The target was a bacterial protein containing a DUF4325 domain, and the binder was an antibody Fv made of a heavy chain (HC) and a light chain (LC). All structures and binding effects described here were computed, and none is an experimental observation.

Target sequence: MDEVKKSVYQIVGNPVCVEADDGMKVYAVLKEFLDHNQTVSLSFLNVEMLTSAFLNTAIGLLYKDYPEEIIKRYVKLEDMQPTDAELLKRVVNTAKLYYKDPERMKKSVKAILGEE

Starting Fv sequences: VH: DVQLQESGPSLVKPSQTLSLTCSVTGDSVTSSVRSWIRKFPGNRLEYMGYVSSVGNTFYNPSLKSRISITRDTSKNQYYLDLNSVTTEDTATYYCANKNLDYWGQGTLVTVSA VL: DIVLTQSPATLSVTPGNSVSLSCRASQSIDEDLHWYQQKSHESPRLLIKYADTLESGIPSRFSGSGSGTDFTLSINSVETEDFGMYFCQQSYTRLFTFGGGTKLEIK

In silico complex, binder last:
Amino acid sequence: MDEVKKSVYQIVGNPVCVEADDGMKVYAVLKEFLDHNQTVSLSFLNVEMLTSAFLNTAIGLLYKDYPEEIIKRYVKLEDMQPTDAELLKRVVNTAKLYYKDPERMKKSVKAILGEE
Amino acid sequence: DVQLQESGPSLVKPSQTLSLTCSVTGDSVTSSVRSWIRKFPGNRLEYMGYVSSVGNTFYNPSLKSRISITRDTSKNQYYLDLNSVTTEDTATYYCANKNLDYWGQGTLVTVSA
Amino acid sequence: DIVLTQSPATLSVTPGNSVSLSCRASQSIDEDLHWYQQKSHESPRLLIKYADTLESGIPSRFSGSGSGTDFTLSINSVETEDFGMYFCQQSYTRLFTFGGGTKLEIK
Repeated sequence: MDEVKKSVYQIVGNPVCVEADDGMKVYAVLKEFLDHNQTVSLSFLNVEMLTSAFLNTAIGLLYKDYPEEIIKRYVKLEDMQPTDAELLKRVVNTAKLYYKDPERMKKSVKAILGEE
Repeated sequence: DVQLQESGPSLVKPSQTLSLTCSVTGDSVTSSVRSWIRKFPGNRLEYMGYVSSVGNTFYNPSLKSRISITRDTSKNQYYLDLNSVTTEDTATYYCANKNLDYWGQGTLVTVSA
Repeated sequence: DIVLTQSPATLSVTPGNSVSLSCRASQSIDEDLHWYQQKSHESPRLLIKYADTLESGIPSRFSGSGSGTDFTLSINSVETEDFGMYFCQQSYTRLFTFGGGTKLEIK
């Protein structure tokens, strides 16, 4: 069965994926697949730079809206460099803890977006 | 393995443009995001910005109207241009890789009349 | 901008003793905090990445800890080659920022 493949580079339009607003574009694509119980393979090919600000919204925010088991079933991540995969692992672990302590995550998001 | 080397003038007059070159050896200039950082005499470090593999740039907002970062893939070099310098731009300038794990040796640029 | 505040500004230590250097962020930066050493006339040298991960080739007497806003670099049994400047740097956003540095000097 062919999986639907989506490119982070094509969704964002830039090999430098570093802003929360660009992360929201990726989140919106993934949300569509998850809401319809459809598998998606998200490729990081040609992505040359990532930040936690981007990944927290692109991937981390899924853990607010979906059970981990559902995310793991339907979202496959491909073509990550090892250091980027390690950063994503840290982002995911932080997101899981956040949903036990949402006030820490709210403060982090407000500071990144320039809200007081 | 990868080496970065800054070059350019050590003295620049106020209101002129500071222009520096980073020569990359052991790697292609387009294989990574390429950064410029500077260190002021008081040991304050400032990230200046980068150029991506496809030519997209980011500049520190404090410098955005004065800074340009470009590259020349045929020479395997990338460049810093800082316009309208003042004595406050006196600093040691470094080129560096994406994760700031490899830095050039640095070049001191003095802005003085 | 994410501001990193390092303390103390200067730390005097007798070789053989242990020290801790502090870096505080103006907002949570997760674990995206890195530590550098810079000796006179040298470029910065990466010591610790992502708060606690020792860079290859760095002596094990260096260690890091912390997350969120409070981070610590520890040097166990300081050696004479460890004197110099220490900077923290965040990579949480694309506008990387550095702390003001801590000077480690001989007591």

The site combined loops bearing Asn14 to Glu19 and Glu48 to Thr51 with helical surfaces around Ser52 to Asn56 and Thr83 to Thr94. Initially, the HC faced the loops, while the LC covered the helices and reached target Val18, Glu19 and Met49. Residues are numbered sequentially along each chain rather than by an antibody convention.

## Round 1: LC position 94

LC R94K was predicted to boost binding. Like the arginine, this CDR-L3 lysine lay against target Val18 and Glu19 and formed a salt bridge with Glu19. The unchanged contacts did not explain the gain. The mutation entered the parent sequence, the best design so far.

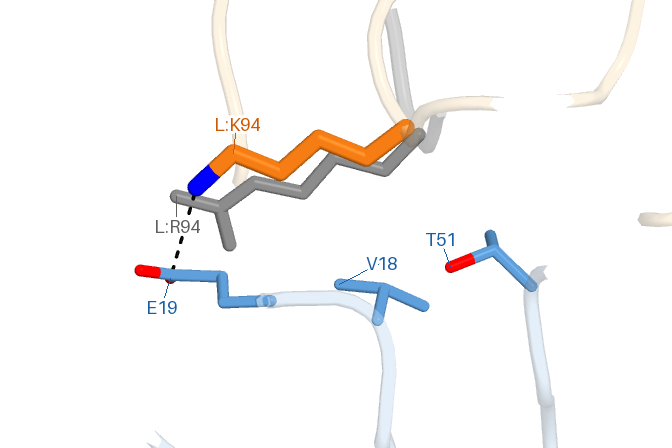
LC R94K is shown with target Val18, Glu19 and Thr51, with the old side chain gray, the new one orange and the target blue. These views use one predicted model apiece and draw its polar contacts as dashes; the text counts only contacts that most of the models share.

## Round 2: HC 33 and LC 91

HC V33I + LC S91L gave a far lower predicted affinity and was discarded. HC Val33 had rested against target Glu48 and Met49, and LC Ser91 had grazed Thr51, but the variant could not be placed reliably. Both side chains grew, so crowding was plausible, though neither could be singled out.

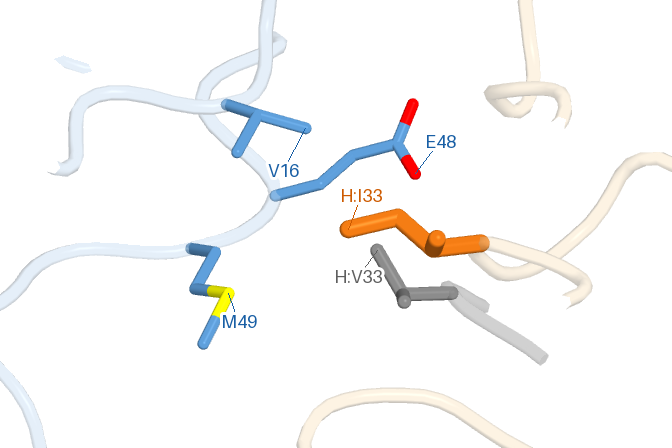
HC V33I is shown with target Val16, Glu48 and Met49.

## Round 3: CDR-L1 and CDR-L3

LC D30S + E31N + Y92N was far inferior by the score. LC Asp30 and Tyr92 had hydrogen-bonded to target Asn56, Tyr92 had also lain against Ser52 and Ala53, and LC Glu31 had skimmed Arg90 and Thr94. The variant had no dependable binding mode, perhaps because so much of this helical contact was altered at once. It was rejected.

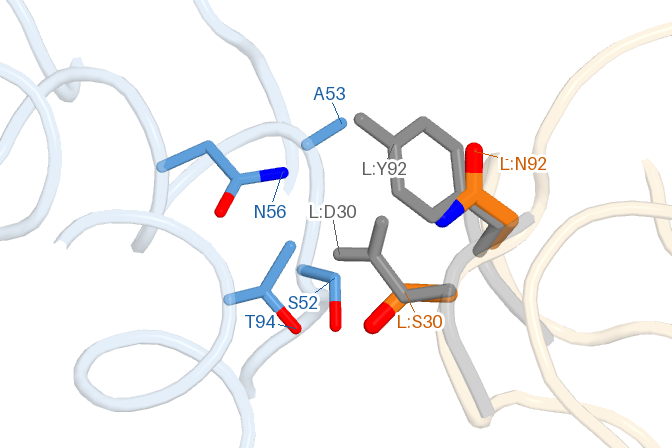
LC Y92N + D30S is overlaid on the earlier pose with target Ser52, Ala53, Asn56 and Thr94.

## Round 4: LC position 50

LC Y50Q left predicted affinity about the same. The CDR-L2 tyrosine had covered target Leu87 and Arg90, whereas glutamine made a backbone hydrogen bond with Arg90. The polar contact may have offset the lost packing. Tyrosine was retained.

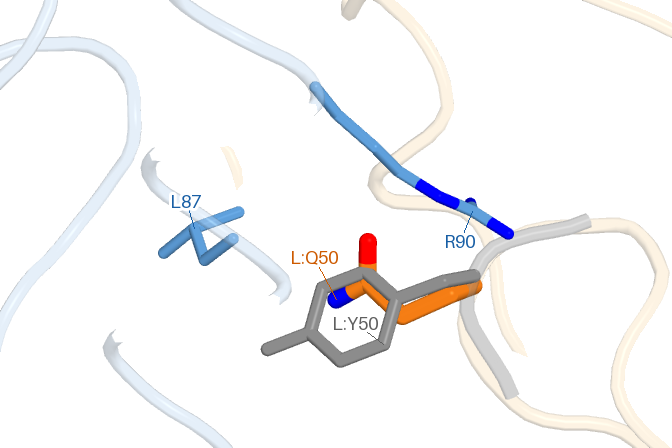
LC Y50Q is shown with target Leu87 and Arg90.

## Round 5: LC position 93

With LC T93N, predicted affinity was higher. Threonine and asparagine both made only glancing contact with target Thr51 and Ala53, so the contacts offered no explanation. Asn93 joined the parent sequence.

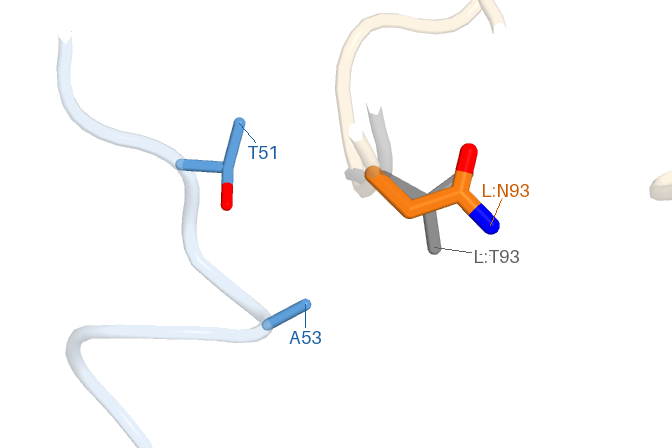
LC T93N is shown with target Thr51 and Ala53.

## Round 6: CDR-H2 and CDR-L2

HC Y50M + HC N56T + LC Y50W was superior by the score. HC Met50 preserved the contact with target Val16, while HC Thr56 gave up a hydrogen bond to Asn14 and only brushed Asn14 and Pro15. LC Trp50 covered Leu87 and Arg90 as tyrosine had. Its broader ring may have suited their aliphatic surfaces, but no mutation was isolated. All three were carried forward.

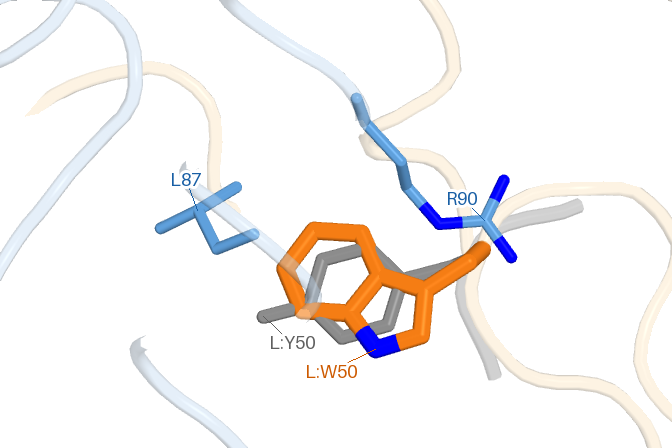
LC Y50W is shown with target Leu87 and Arg90.

## Round 7: HC 56, HC 98 and LC 92

HC T56F + HC K98H + LC Y92W was predicted to diminish binding greatly. HC Phe56 settled against target Asn14 and Pro15. HC His98 contacted Met49 but lacked the lysine's hydrogen bond to the Glu48 backbone. LC Trp92 stayed against Ser52 and Ala53, bonding backbone to backbone, but lost the tyrosine's bond to Asn56. The added packing apparently could not replace these polar contacts, and the set was dropped.

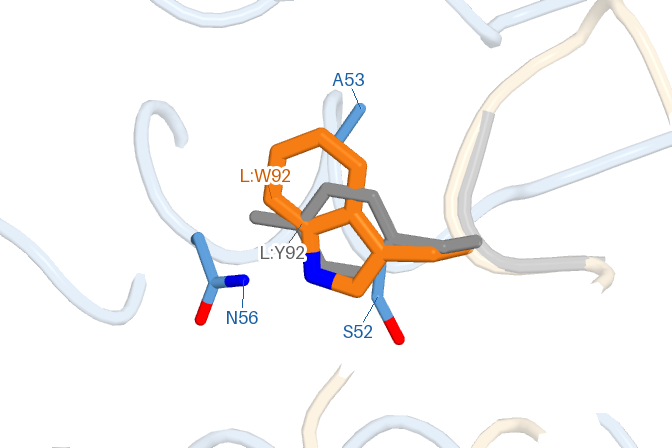
LC Y92W is shown with target Ser52, Ala53 and Asn56.

## Round 8: HC 52, LC 32 and LC 52

Predicted affinity was lower for HC S52V + LC D32I + LC D52E. HC Val52 pressed against target Glu48, which serine had only grazed. LC Ile32 could not reproduce the aspartate's hydrogen bond to target Ser52, and LC Glu52 lost a faint contact with Arg90. Some contacts formed elsewhere, but LC Asp30 released Asn56 and HC Val33 left Met49. These losses probably outweighed the gains, and the parent sequence stood.

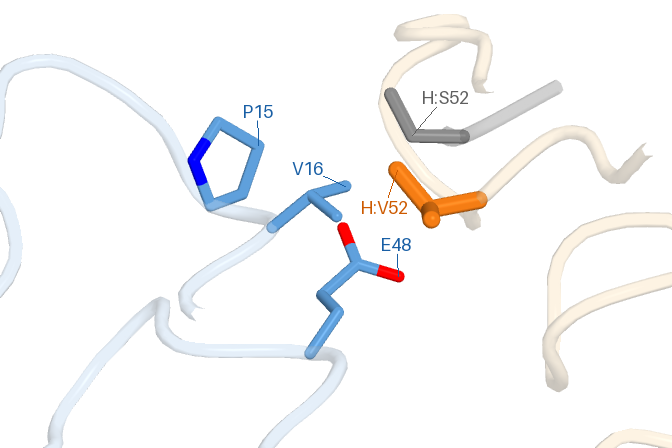
HC S52V is shown with target Pro15, Val16 and Glu48.

## Round 9: LC position 30

LC D30R was inferior by the score. The arginine hydrogen-bonded to target Ser52, Thr94 and the Arg90 backbone and lay along Val91 and Thr94, but the aspartate's bond to Asn56 was gone. That loss, or a positive charge placed near Arg90, may have cancelled the benefit of the wider contact. Asp30 was kept.

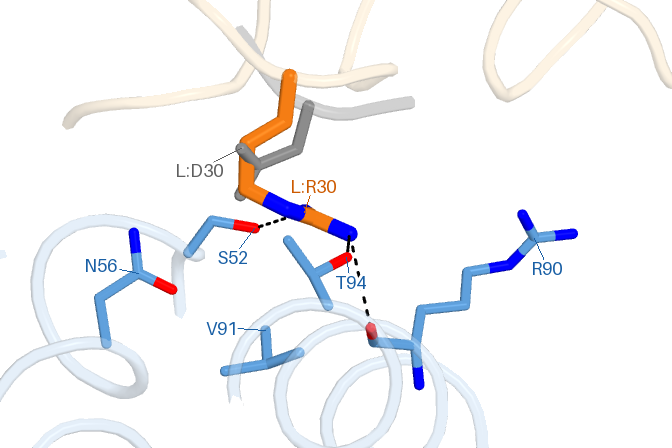
LC D30R is shown with target Ser52, Asn56, Arg90, Val91 and Thr94.

## Round 10: HC 32 and LC 91

HC S32T + LC S91D was predicted to boost binding. HC position 32 made no persistent target contact, and LC position 91 still only skimmed Thr51. Elsewhere, however, LC Glu31 and Asp52 formed salt bridges with target Arg90, and LC Trp50 exchanged Leu87 for Glu86. The benefit therefore seemed indirect and could not be assigned to either mutation. Both entered the parent sequence.

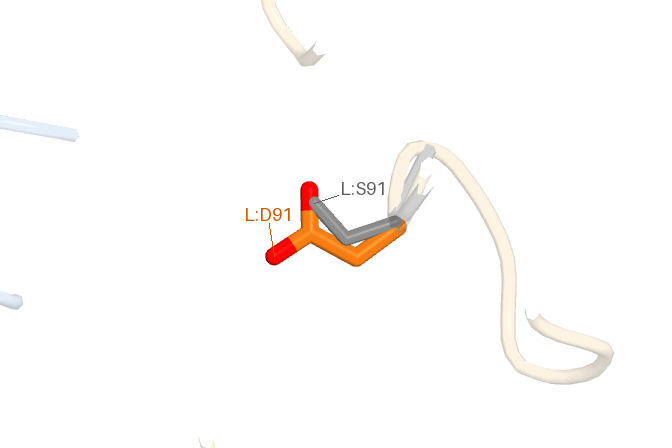
LC S91D is shown, with no target residue close enough to be drawn.

## Round 11: HC position 54

HC V54I was roughly equivalent by the score. Both branched side chains rested on target Pro15, and the extra carbon evidently added little. Valine remained.

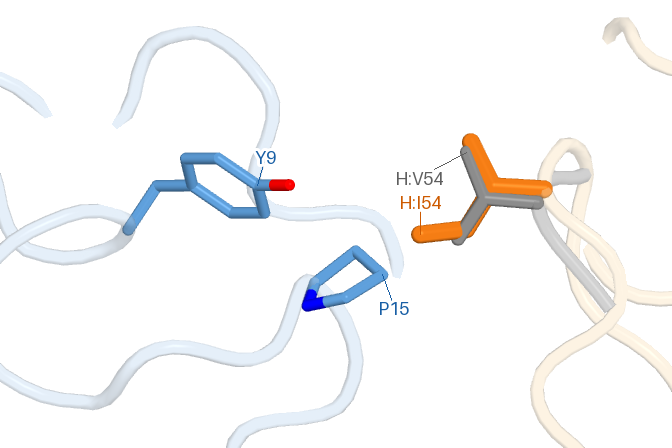
HC V54I is shown with target Tyr9 and Pro15.

## Round 12: HC position 52

For HC S52N, predicted affinity was far lower, and the mutation was rejected. Serine had lightly touched target Pro15, Val16 and Glu48, whereas asparagine pressed against Glu48, and HC Val54 lost its contact with Pro15. Together with the valine in round 8, this suggested little room for anything larger than serine.

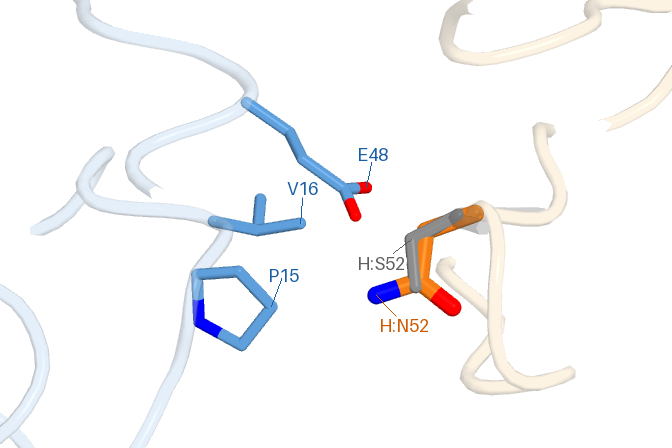
HC S52N is shown with target Pro15, Val16 and Glu48.

## Round 13: HC position 99

HC N99G had no appreciable effect on predicted binding. It removed only a marginal contact between CDR-H3 and target Thr83, which presumably contributed little. It was not adopted.

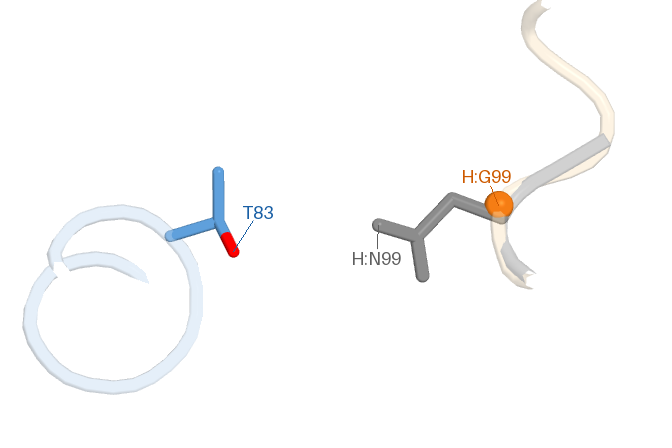
HC N99G is shown with target Thr83.

## Round 14: HC positions 30 and 54

HC T30S + V54I scored about level with the parent sequence and did not replace it. HC position 30 stayed clear of the target, and HC Ile54 again met Pro15. HC Lys98 lost its packing against Met49 without an evident penalty.

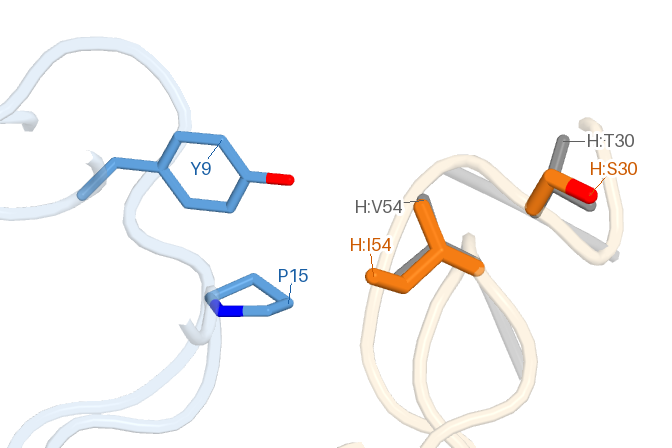
HC V54I + T30S is shown with target Tyr9 and Pro15.

## Round 15: HC positions 34 and 99

Predicted affinity was essentially unchanged by HC R34W + N99G. Neither arginine nor tryptophan at HC position 34 engaged the target steadily, and the glycine again gave up only the slight Thr83 contact. Neither mutation was kept.

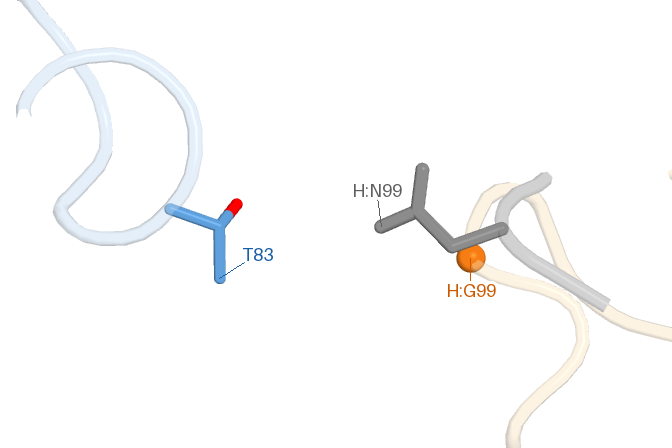
HC N99G is shown with target Thr83.

## Round 16: HC position 33

HC V33Q was predicted to diminish binding sharply. Valine had fitted against target Met49, but glutamine scarcely reached it, and HC Lys98 also lost its Met49 contact. Taken with the isoleucine variant of round 2, this suggested a need for a side chain both nonpolar and compact. Val33 stayed.

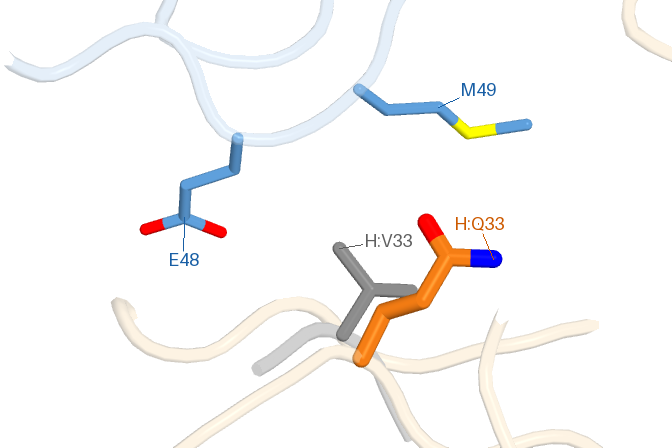
HC V33Q is shown with target Glu48 and Met49.

## Round 17: HC 34, LC 50 and LC 94

HC R34W + LC W50Y + LC K94R was inferior by the score and was not adopted. LC Trp50 had spanned target Thr83, Glu86 and Arg90, whereas tyrosine reached only Arg90. LC Glu31, Asp52 and Thr53 all lost their polar bonds to Arg90, although HC Met50 gained Met49 and HC Phe58 gained Val18. LC Arg94 kept the Glu19 salt bridge. Since HC R34W had appeared neutral in round 15, the LC reversions were the likelier cause.

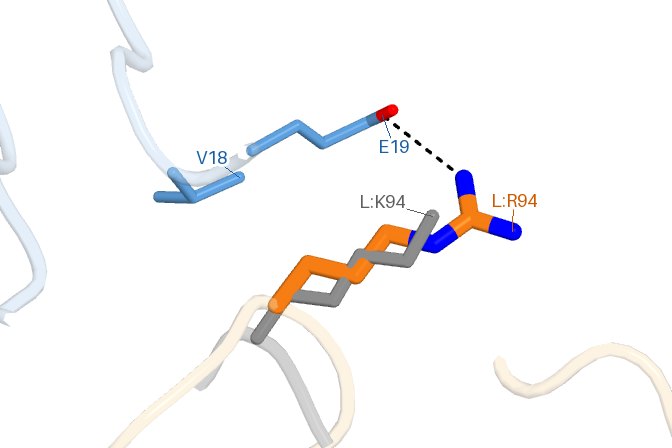
LC K94R is shown with target Val18 and Glu19.

## What the predictions favored

The best design came from round 10 and carried HC S32T + Y50M + N56T and LC Y50W + S91D + T93N + R94K. Its interface was modelled with confidence, and its predicted affinity was far higher than that of the starting Fv.

Final Fv sequences: VH: DVQLQESGPSLVKPSQTLSLTCSVTGDSVTSTVRSWIRKFPGNRLEYMGMVSSVGTTFYNPSLKSRISITRDTSKNQYYLDLNSVTTEDTATYYCANKNLDYWGQGTLVTVSA VL: DIVLTQSPATLSVTPGNSVSLSCRASQSIDEDLHWYQQKSHESPRLLIKWADTLESGIPSRFSGSGSGTDFTLSINSVETEDFGMYFCQQDYNKLFTFGGGTKLEIK

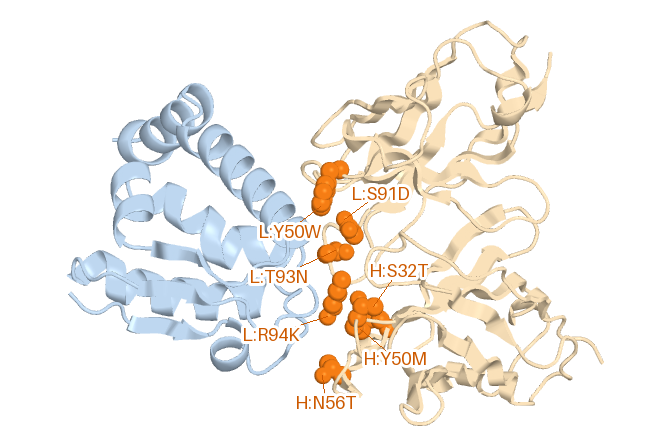
The final complex is shown with the target pale blue, the binder pale orange and side chains that differ from the start as orange spheres.

On the target's helices, the predictions favored surrounding Arg90 with acidic LC Glu31 and Asp52, the hydroxyl of LC Thr53 and the broad ring of LC Trp50. Target Ser52 and Asn56 were served by the short acidic side chains of LC Asp32 and Asp30, alongside LC Tyr92, which offered both a ring and a hydrogen bond.

On the loops, the predictions favored nonpolar contacts: HC Val33 and LC Phe96 at target Met49, HC Met50 at Val16, and valine or isoleucine at HC position 54 against Pro15. Target Glu48 took hydrogen bonds from HC Ser53 and Lys98, and Glu19 paired with a positive side chain at LC position 94, preferably lysine.

The changes to avoid were enlarging HC Ser52, placing a longer polar residue at HC position 33, reversing the charge of LC Asp30, and combining mutations that removed hydrogen bonds to target Glu48, Ser52 or Asn56. Additional contacts alone did not ensure a higher predicted affinity.